# Mutating a minibinder against a bacterial DUF3850 protein

The target is a bacterial DUF3850 domain-containing protein.

Target sequence: MRQHHDLKSIPDHFQPSTEGRKTFEIRKDDRNFQVGDTVTLHEYCYDYYTGRQVSGRISYIDRFAQQEGYVVFALEWIGMWIVQ

Starting binder: QKITAFNPPPPDIDFPPPLPTGYLKGETENSYIFEIKLKDKNSKIKVTVANSDGVEVKDVKIERDGGKVTVEISKKEIESSKRGYSIITVLFLN

All structures and binding effects here are predictions, not measurements.

## Pro11Glu/Ile13Leu/Pro20Asp

In the binder's loop, Pro11 grazes target Lys8, Ile13 rests against target Asp6, Leu7, Lys8 and Tyr49, and Pro20 meets target Val83 and Gln53. How does this candidate compare with the starting design, the first incumbent?

Result: It is predicted to bind much more weakly. Leu13 leaves its patch, and Asp20 keeps a backbone hydrogen bond to Gln53 but loses Val83. Replacing two prolines may also loosen the loop.

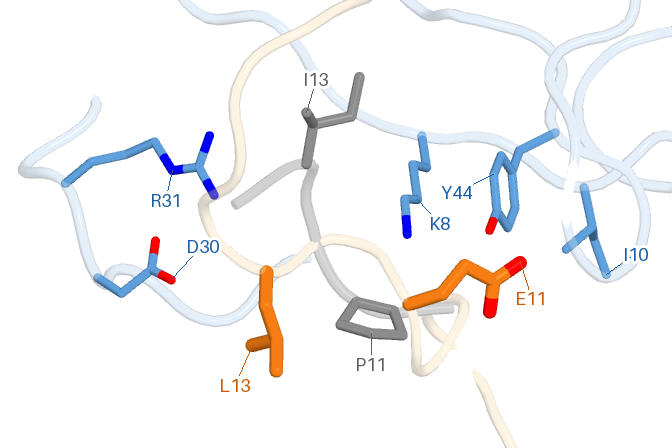
Ile13Leu and Pro11Glu near target Lys8, Asp30 and Arg31, with old side chains gray, new ones orange and target residues blue. Only one of the repeated predictions is pictured each time, with dashes for its possible hydrogen bonds; the description keeps to bonds found in a majority of the models.

## Asp12Ser/Gly22Lys

Binder Asp12 has no lasting contact, while Gly22, in the first strand, hydrogen-bonds through its backbone to target Thr40, Gln53 and Ser55. What do these mutations do?

Result: Predicted binding is far weaker, with no reliable placement of the binder. Lysine probably cannot fit where glycine lies so close to the target.

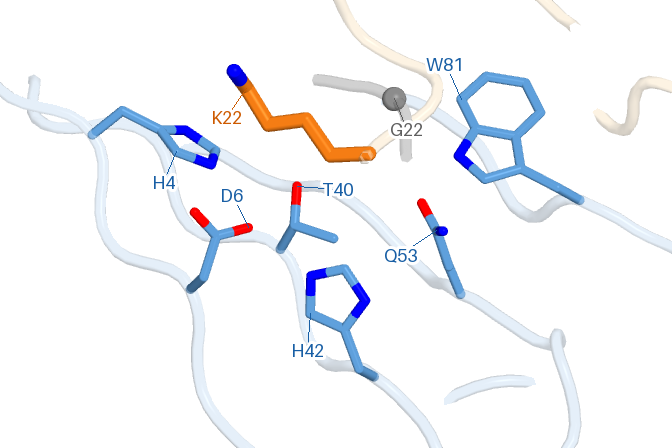
Gly22Lys beside target Thr40, His42 and Gln53.

## Ile13Met/Glu27Trp/Ile87Met

Binder Ile13 lies against the patch around target Lys8, Glu27 forms a salt bridge with target Arg57, and Ile87 touches target Ile82. How do three hydrophobic replacements fare?

Result: The candidate is predicted to bind more weakly. Met13 trades its patch for a backbone hydrogen bond to target Arg31, and Met87 adds target Met80. Trp27 leans on target Arg2 and Arg57 but cannot pair charges, a plausible cost.

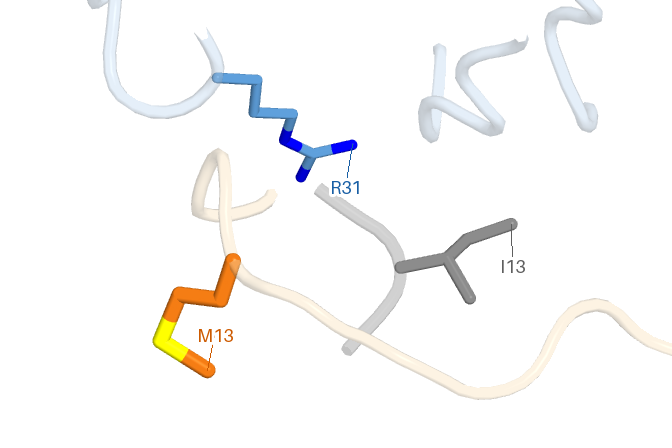
Ile13Met near target Arg31.

## Ile3Phe/Phe6Gln/Thr21Glu

In the binder's first helix, Ile3 makes no steady contact and Phe6 brushes target His13. Thr21 skims target Asp6, Thr40, His42 and Gln53. Do such light contacts matter?

Result: This candidate is predicted to bind far more weakly, and its position is uncertain. Glu21 might be repelled by Asp6, or the helix mutations might disturb the fold.

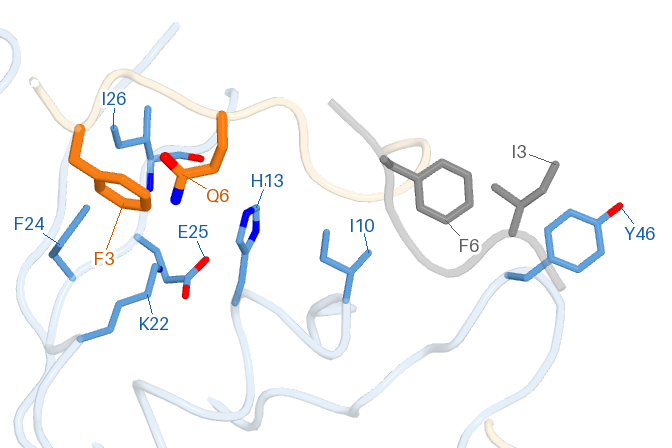
Ile3Phe and Phe6Gln near target Ile10, His13 and Phe24.

## Glu27Gln/Ile36Lys/Ser86Thr

Binder Glu27 pairs with target Arg57, and Ile36 sits against target Trp81. Ser86, in the sixth strand, shares backbone hydrogen bonds with target Ile78 and Met80. What follows from changing all three?

Result: Weaker binding is predicted, and the binder shifts. Gln27 loses the salt bridge, Lys36 touches Trp81 and target Val83, and Thr86 keeps its backbone bonds. The lost charge pair, or a charge beside hydrophobic residues, could be responsible.

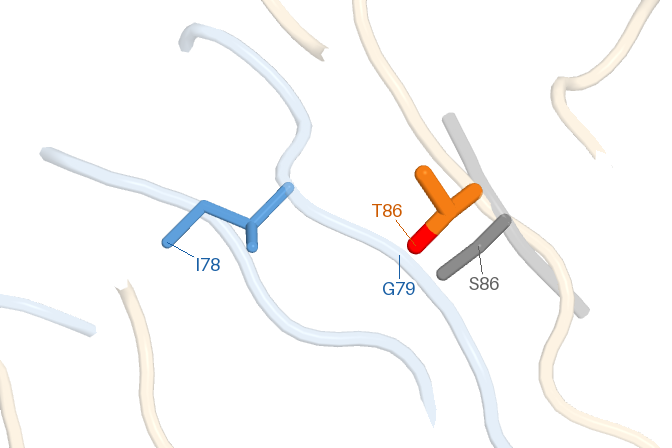
Ser86Thr beside target Ile78 and Gly79.

## Ile3Phe/Tyr23Asn/Ile87Tyr

Binder Ile3 has no regular partner, Tyr23 lies against target His4, and Ile87 meets target Ile82. Does this combination help or hurt?

Result: It is predicted to bind more weakly. Phe3 finds no partner, Asn23 adds a hydrogen bond to His4, and Tyr87 exchanges Ile82 for target Met80. Losing the Ile82 contact may contribute.

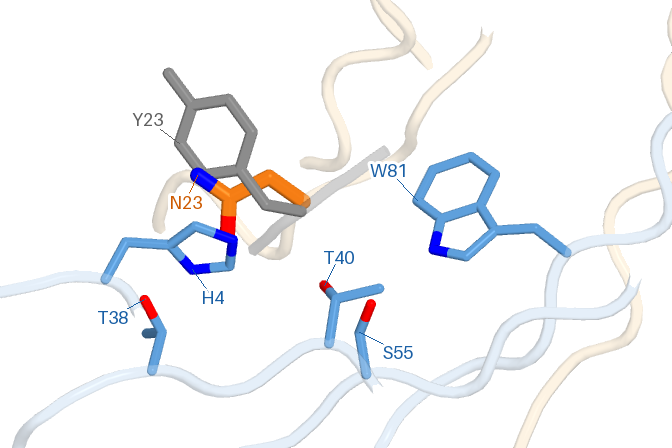
Tyr23Asn beside target His4, Thr38 and Thr40.

## Pro8Asn/Val71Ile/Ser86Ala

Neither binder Pro8, in a loop, nor Val71, in the fifth strand, steadily touches the target. Ser86 pairs with the backbone of target Ile78 and Met80. How does this candidate compare?

Result: It is predicted to bind much more tightly and becomes the incumbent, carrying all three mutations forward. Ile71, one carbon larger, reaches target Trp81. Ala86 keeps the backbone bonds without a hydroxyl, and Asn8 stays uninvolved. Better hydrophobic packing is a likely reason, though no mutation is tested alone.

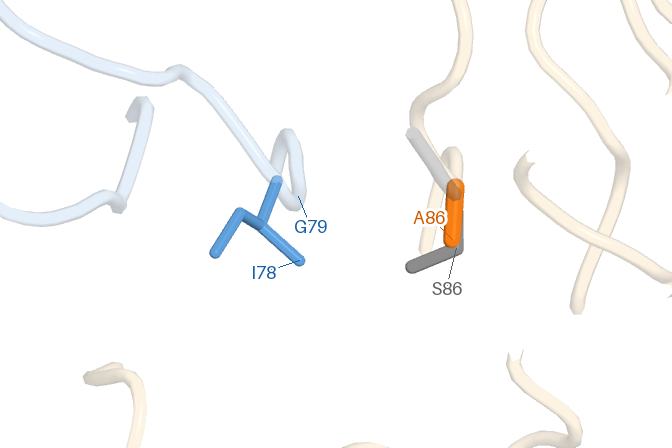
Ser86Ala beside target Ile78 and Gly79.

## Leu19Arg/Leu24Lys/Glu35Gln

Binder Leu19 contacts target Tyr49, Leu24 lightly touches a surface including target Arg57 and Ile78, and Glu35 grazes target Trp81. What does a more positive binder do?

Result: Predicted binding weakens sharply, and no dependable complex emerges. Two hydrophobic side chains are gone, and Lys24 may be repelled by Arg57.

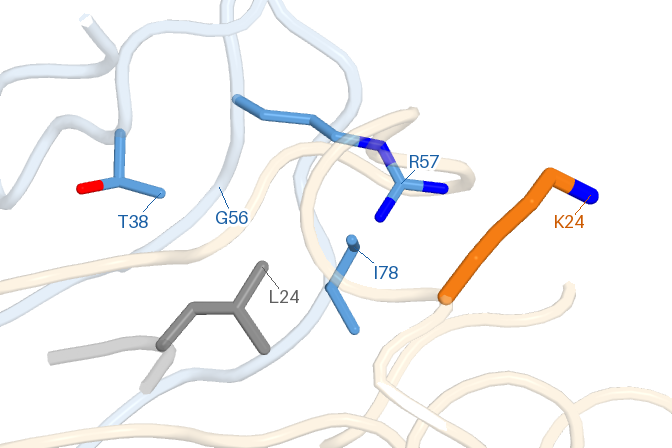
Leu24Lys near target Thr38, Arg57 and Ile78.

## Pro9Arg/Tyr23Phe/Glu27Leu

Binder Pro9 brushes target Arg27, Tyr23 meets target His4, and binder Glu27 pairs with target Arg57. What is the effect of replacing them?

Result: The candidate is predicted to bind much more weakly, without a trustworthy pose. Leucine cannot form the salt bridge, and Arg9 may bring like charges together.

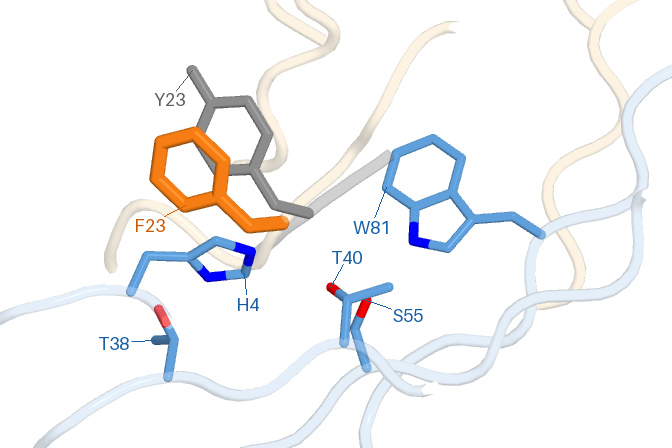
Tyr23Phe beside target His4, Thr38 and Thr40.

## Pro11Gln/Val90Tyr

The backbone of binder Pro11 hydrogen-bonds to target Arg31. Val90 touches target Trp81 and pairs with the backbone of target Ile82 and Gln84. How do larger side chains fare?

Result: Much weaker binding is predicted. Gln11 hydrogen-bonds to target Lys28 and Asp30, and Tyr90 adds target Val83, but binder Ile71 loses Trp81. The tyrosine may crowd this hydrophobic cluster.

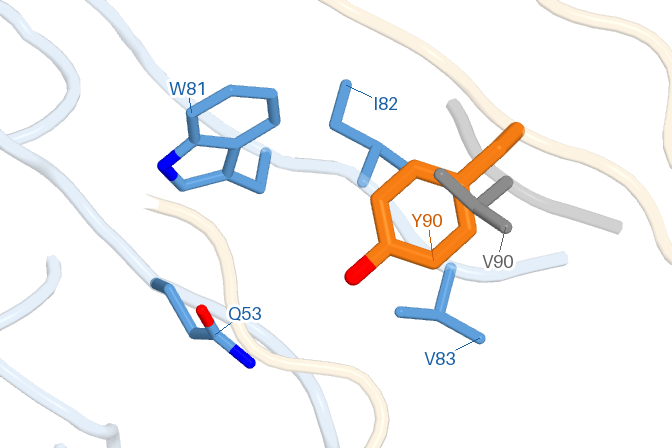
Val90Tyr beside target Trp81, Ile82 and Val83.

## Thr21Ile/Glu27Asp/Ile78Val

Binder Thr21 rests on target His42, and Glu27 pairs with target Arg57. The binder's own Ile78, in its second helix, grazes the target's Ile78. What do these mutations change?

Result: The candidate is predicted to bind far more weakly and cannot be placed reliably. Aspartate may be too short for the salt bridge, and isoleucine lacks threonine's hydroxyl for the polar surface around His42.

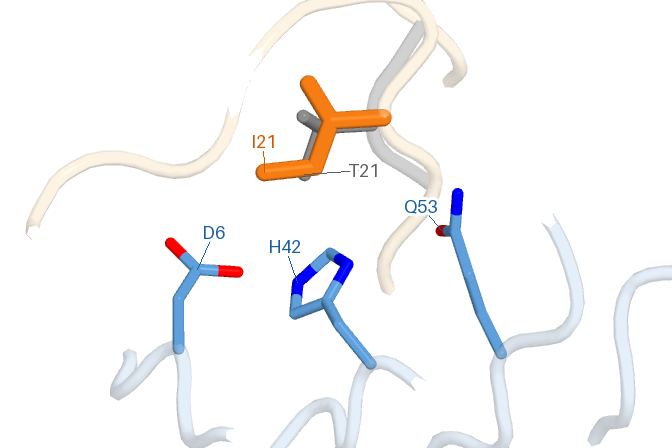
Thr21Ile near target Asp6, His42 and Gln53.

## Glu27Ile/Phe34Trp/Glu35Asn

Binder Glu27 pairs with target Arg57. In the second strand, Phe34 covers target Ile78, Gly79 and Trp81, which Glu35 also skims. How does this trio compare?

Result: Predicted binding is far weaker, with no convincing arrangement of the chains. Isoleucine cannot pair with Arg57, and tryptophan may overfill the phenylalanine's space.

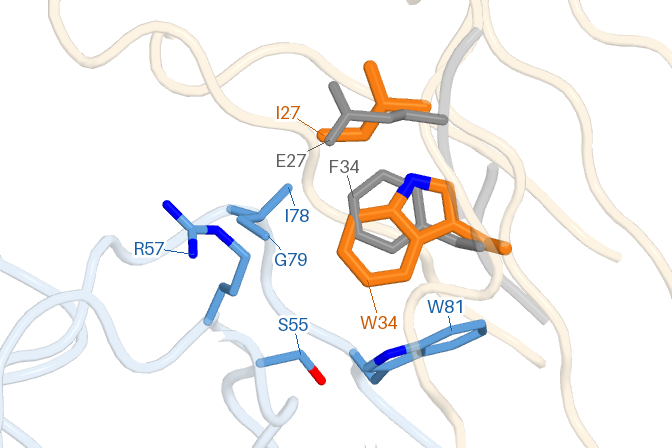
Phe34Trp and Glu27Ile near target Arg57, Ile78 and Trp81.

## Ile36Leu/Gly84Lys

Binder Ile36 lies against target Trp81, while the loop residue Gly84 has no lasting contact. What does this pair do?

Result: The candidate is predicted to bind more tightly and becomes the incumbent, so both mutations carry forward. Leu36 stays on Trp81, Lys84 brushes target Trp77, and binder Arg83 moves its hydrogen bond from the backbone of target Thr18 to that of Glu19. Leucine may fit better, but the contacts leave the cause unclear.

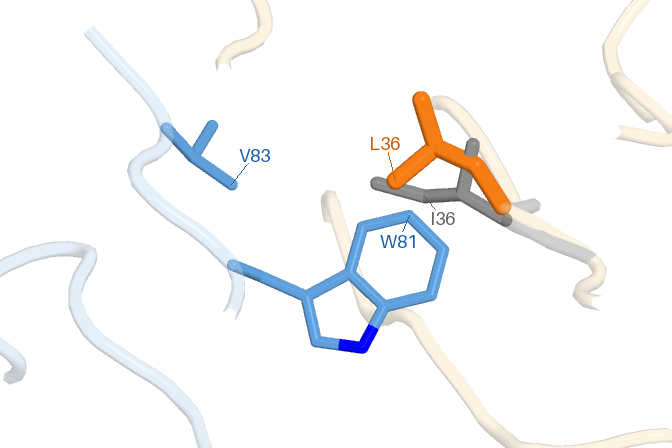
Ile36Leu beside target Trp81 and Val83.

## Glu27Lys/Val90Tyr

Binder Glu27 pairs with target Arg57, and Val90 with the backbone of target Ile82 and Gln84. What happens with lysine and tyrosine here?

Result: The candidate is predicted to bind much more weakly. Lys27 sits close to Arg57, probably turning attraction into repulsion. Tyr90 keeps its backbone bonds and touches Ile82 and target Val83, while binder Pro20 loses Val83, again suggesting crowding.

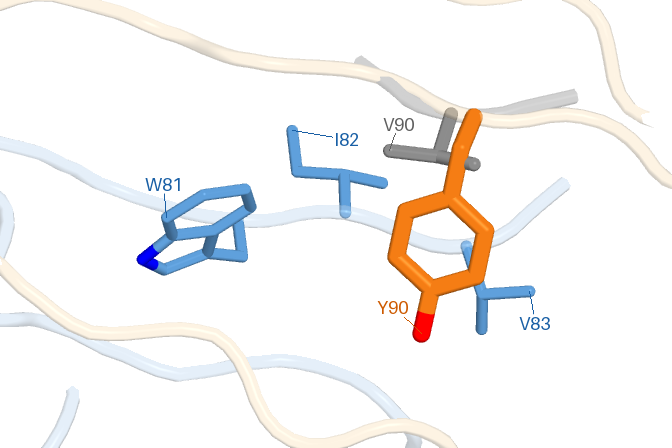
Val90Tyr next to target Trp81, Ile82 and Val83.

## Asp12Glu/Tyr23Asn

Binder Asp12 lightly touches target Asp6, Lys8 and Arg31, and Tyr23 rests against target His4. How does the candidate fare?

Result: Predicted binding is about the same, and the incumbent stays. Glu12 remains peripheral, and Asn23 still meets His4. The ring seems dispensable, so the earlier loss with Tyr23Asn may have come from its companion mutations.

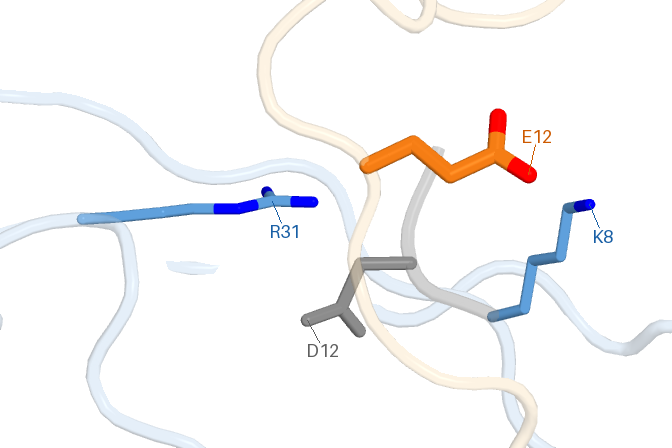
Asp12Glu near target Lys8 and Arg31.

## Pro11Glu/Ile13Glu/Leu24Glu

In the incumbent, binder Pro11 and Ile13 have no steady contacts, and Leu24 touches target Ile78. What do three glutamates do?

Result: The candidate is predicted to bind more weakly. Yet Glu11 hydrogen-bonds to target Ile10 and His13, while Glu13 and Glu24 form salt bridges with target Lys8 and Arg57, respectively. These contacts do not explain the loss, though stripping water from the new charges may outweigh them.

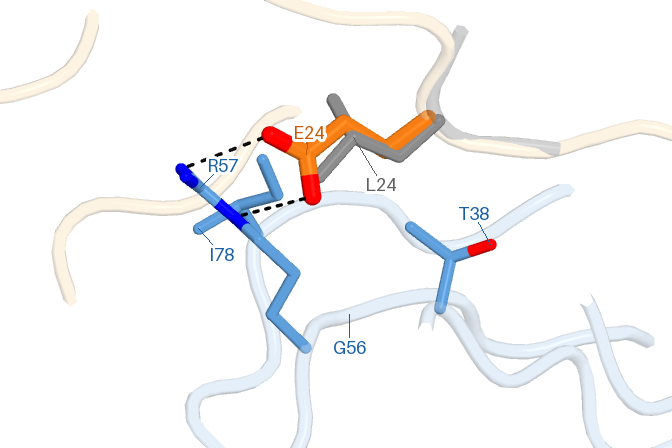
Leu24Glu near target Arg57 and Ile78.

## The overall best design

The best design carries Pro8Asn/Ile36Leu/Val71Ile/Gly84Lys/Ser86Ala. It is predicted to bind much more tightly than the start, with a confidently modelled interface.

Final binder: QKITAFNNPPPDIDFPPPLPTGYLKGETENSYIFELKLKDKNSKIKVTVANSDGVEVKDVKIERDGGKVTIEISKKEIESSKRKYAIITVLFLN

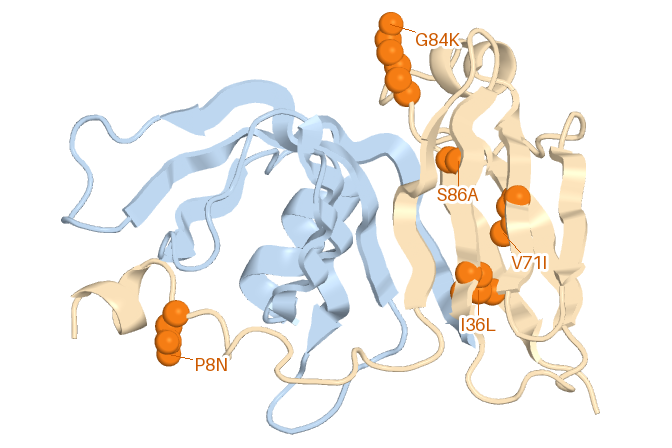
The final complex, with the target pale blue, the binder pale orange and the mutated side chains as orange spheres.

## What this target wants from a binder

The predictions favor a binder strand, through Ala86, Ile88 and Val90, paired with the target backbone from Ile78 to Gln84. Alongside it, binder Phe34, Leu36, Ile71 and Ile88 surround target Trp81, while Leu24, Tyr32, Phe34 and Tyr85 cover target Ile78, and Ile87 meets target Ile82. Hydrophobic side chains of about these sizes appear to suit this face, with alanine at 86.

On the polar side, they favor binder Gly22 lying close to target Thr40, Gln53 and Ser55, Thr21 hydrogen-bonding to target His42, and Glu27 pairing with target Arg57. Every candidate replacing Glu27 is predicted to bind more weakly, although each carries other mutations too. Binder positions 12 and 23 appear more tolerant.

The predictions argue against a large side chain at binder position 22, extra bulk at 34, 87 or 90, charges at 24 or 36, and replacing loop prolines such as Pro11. Since the mutations come in groups, these single-position preferences remain inferences.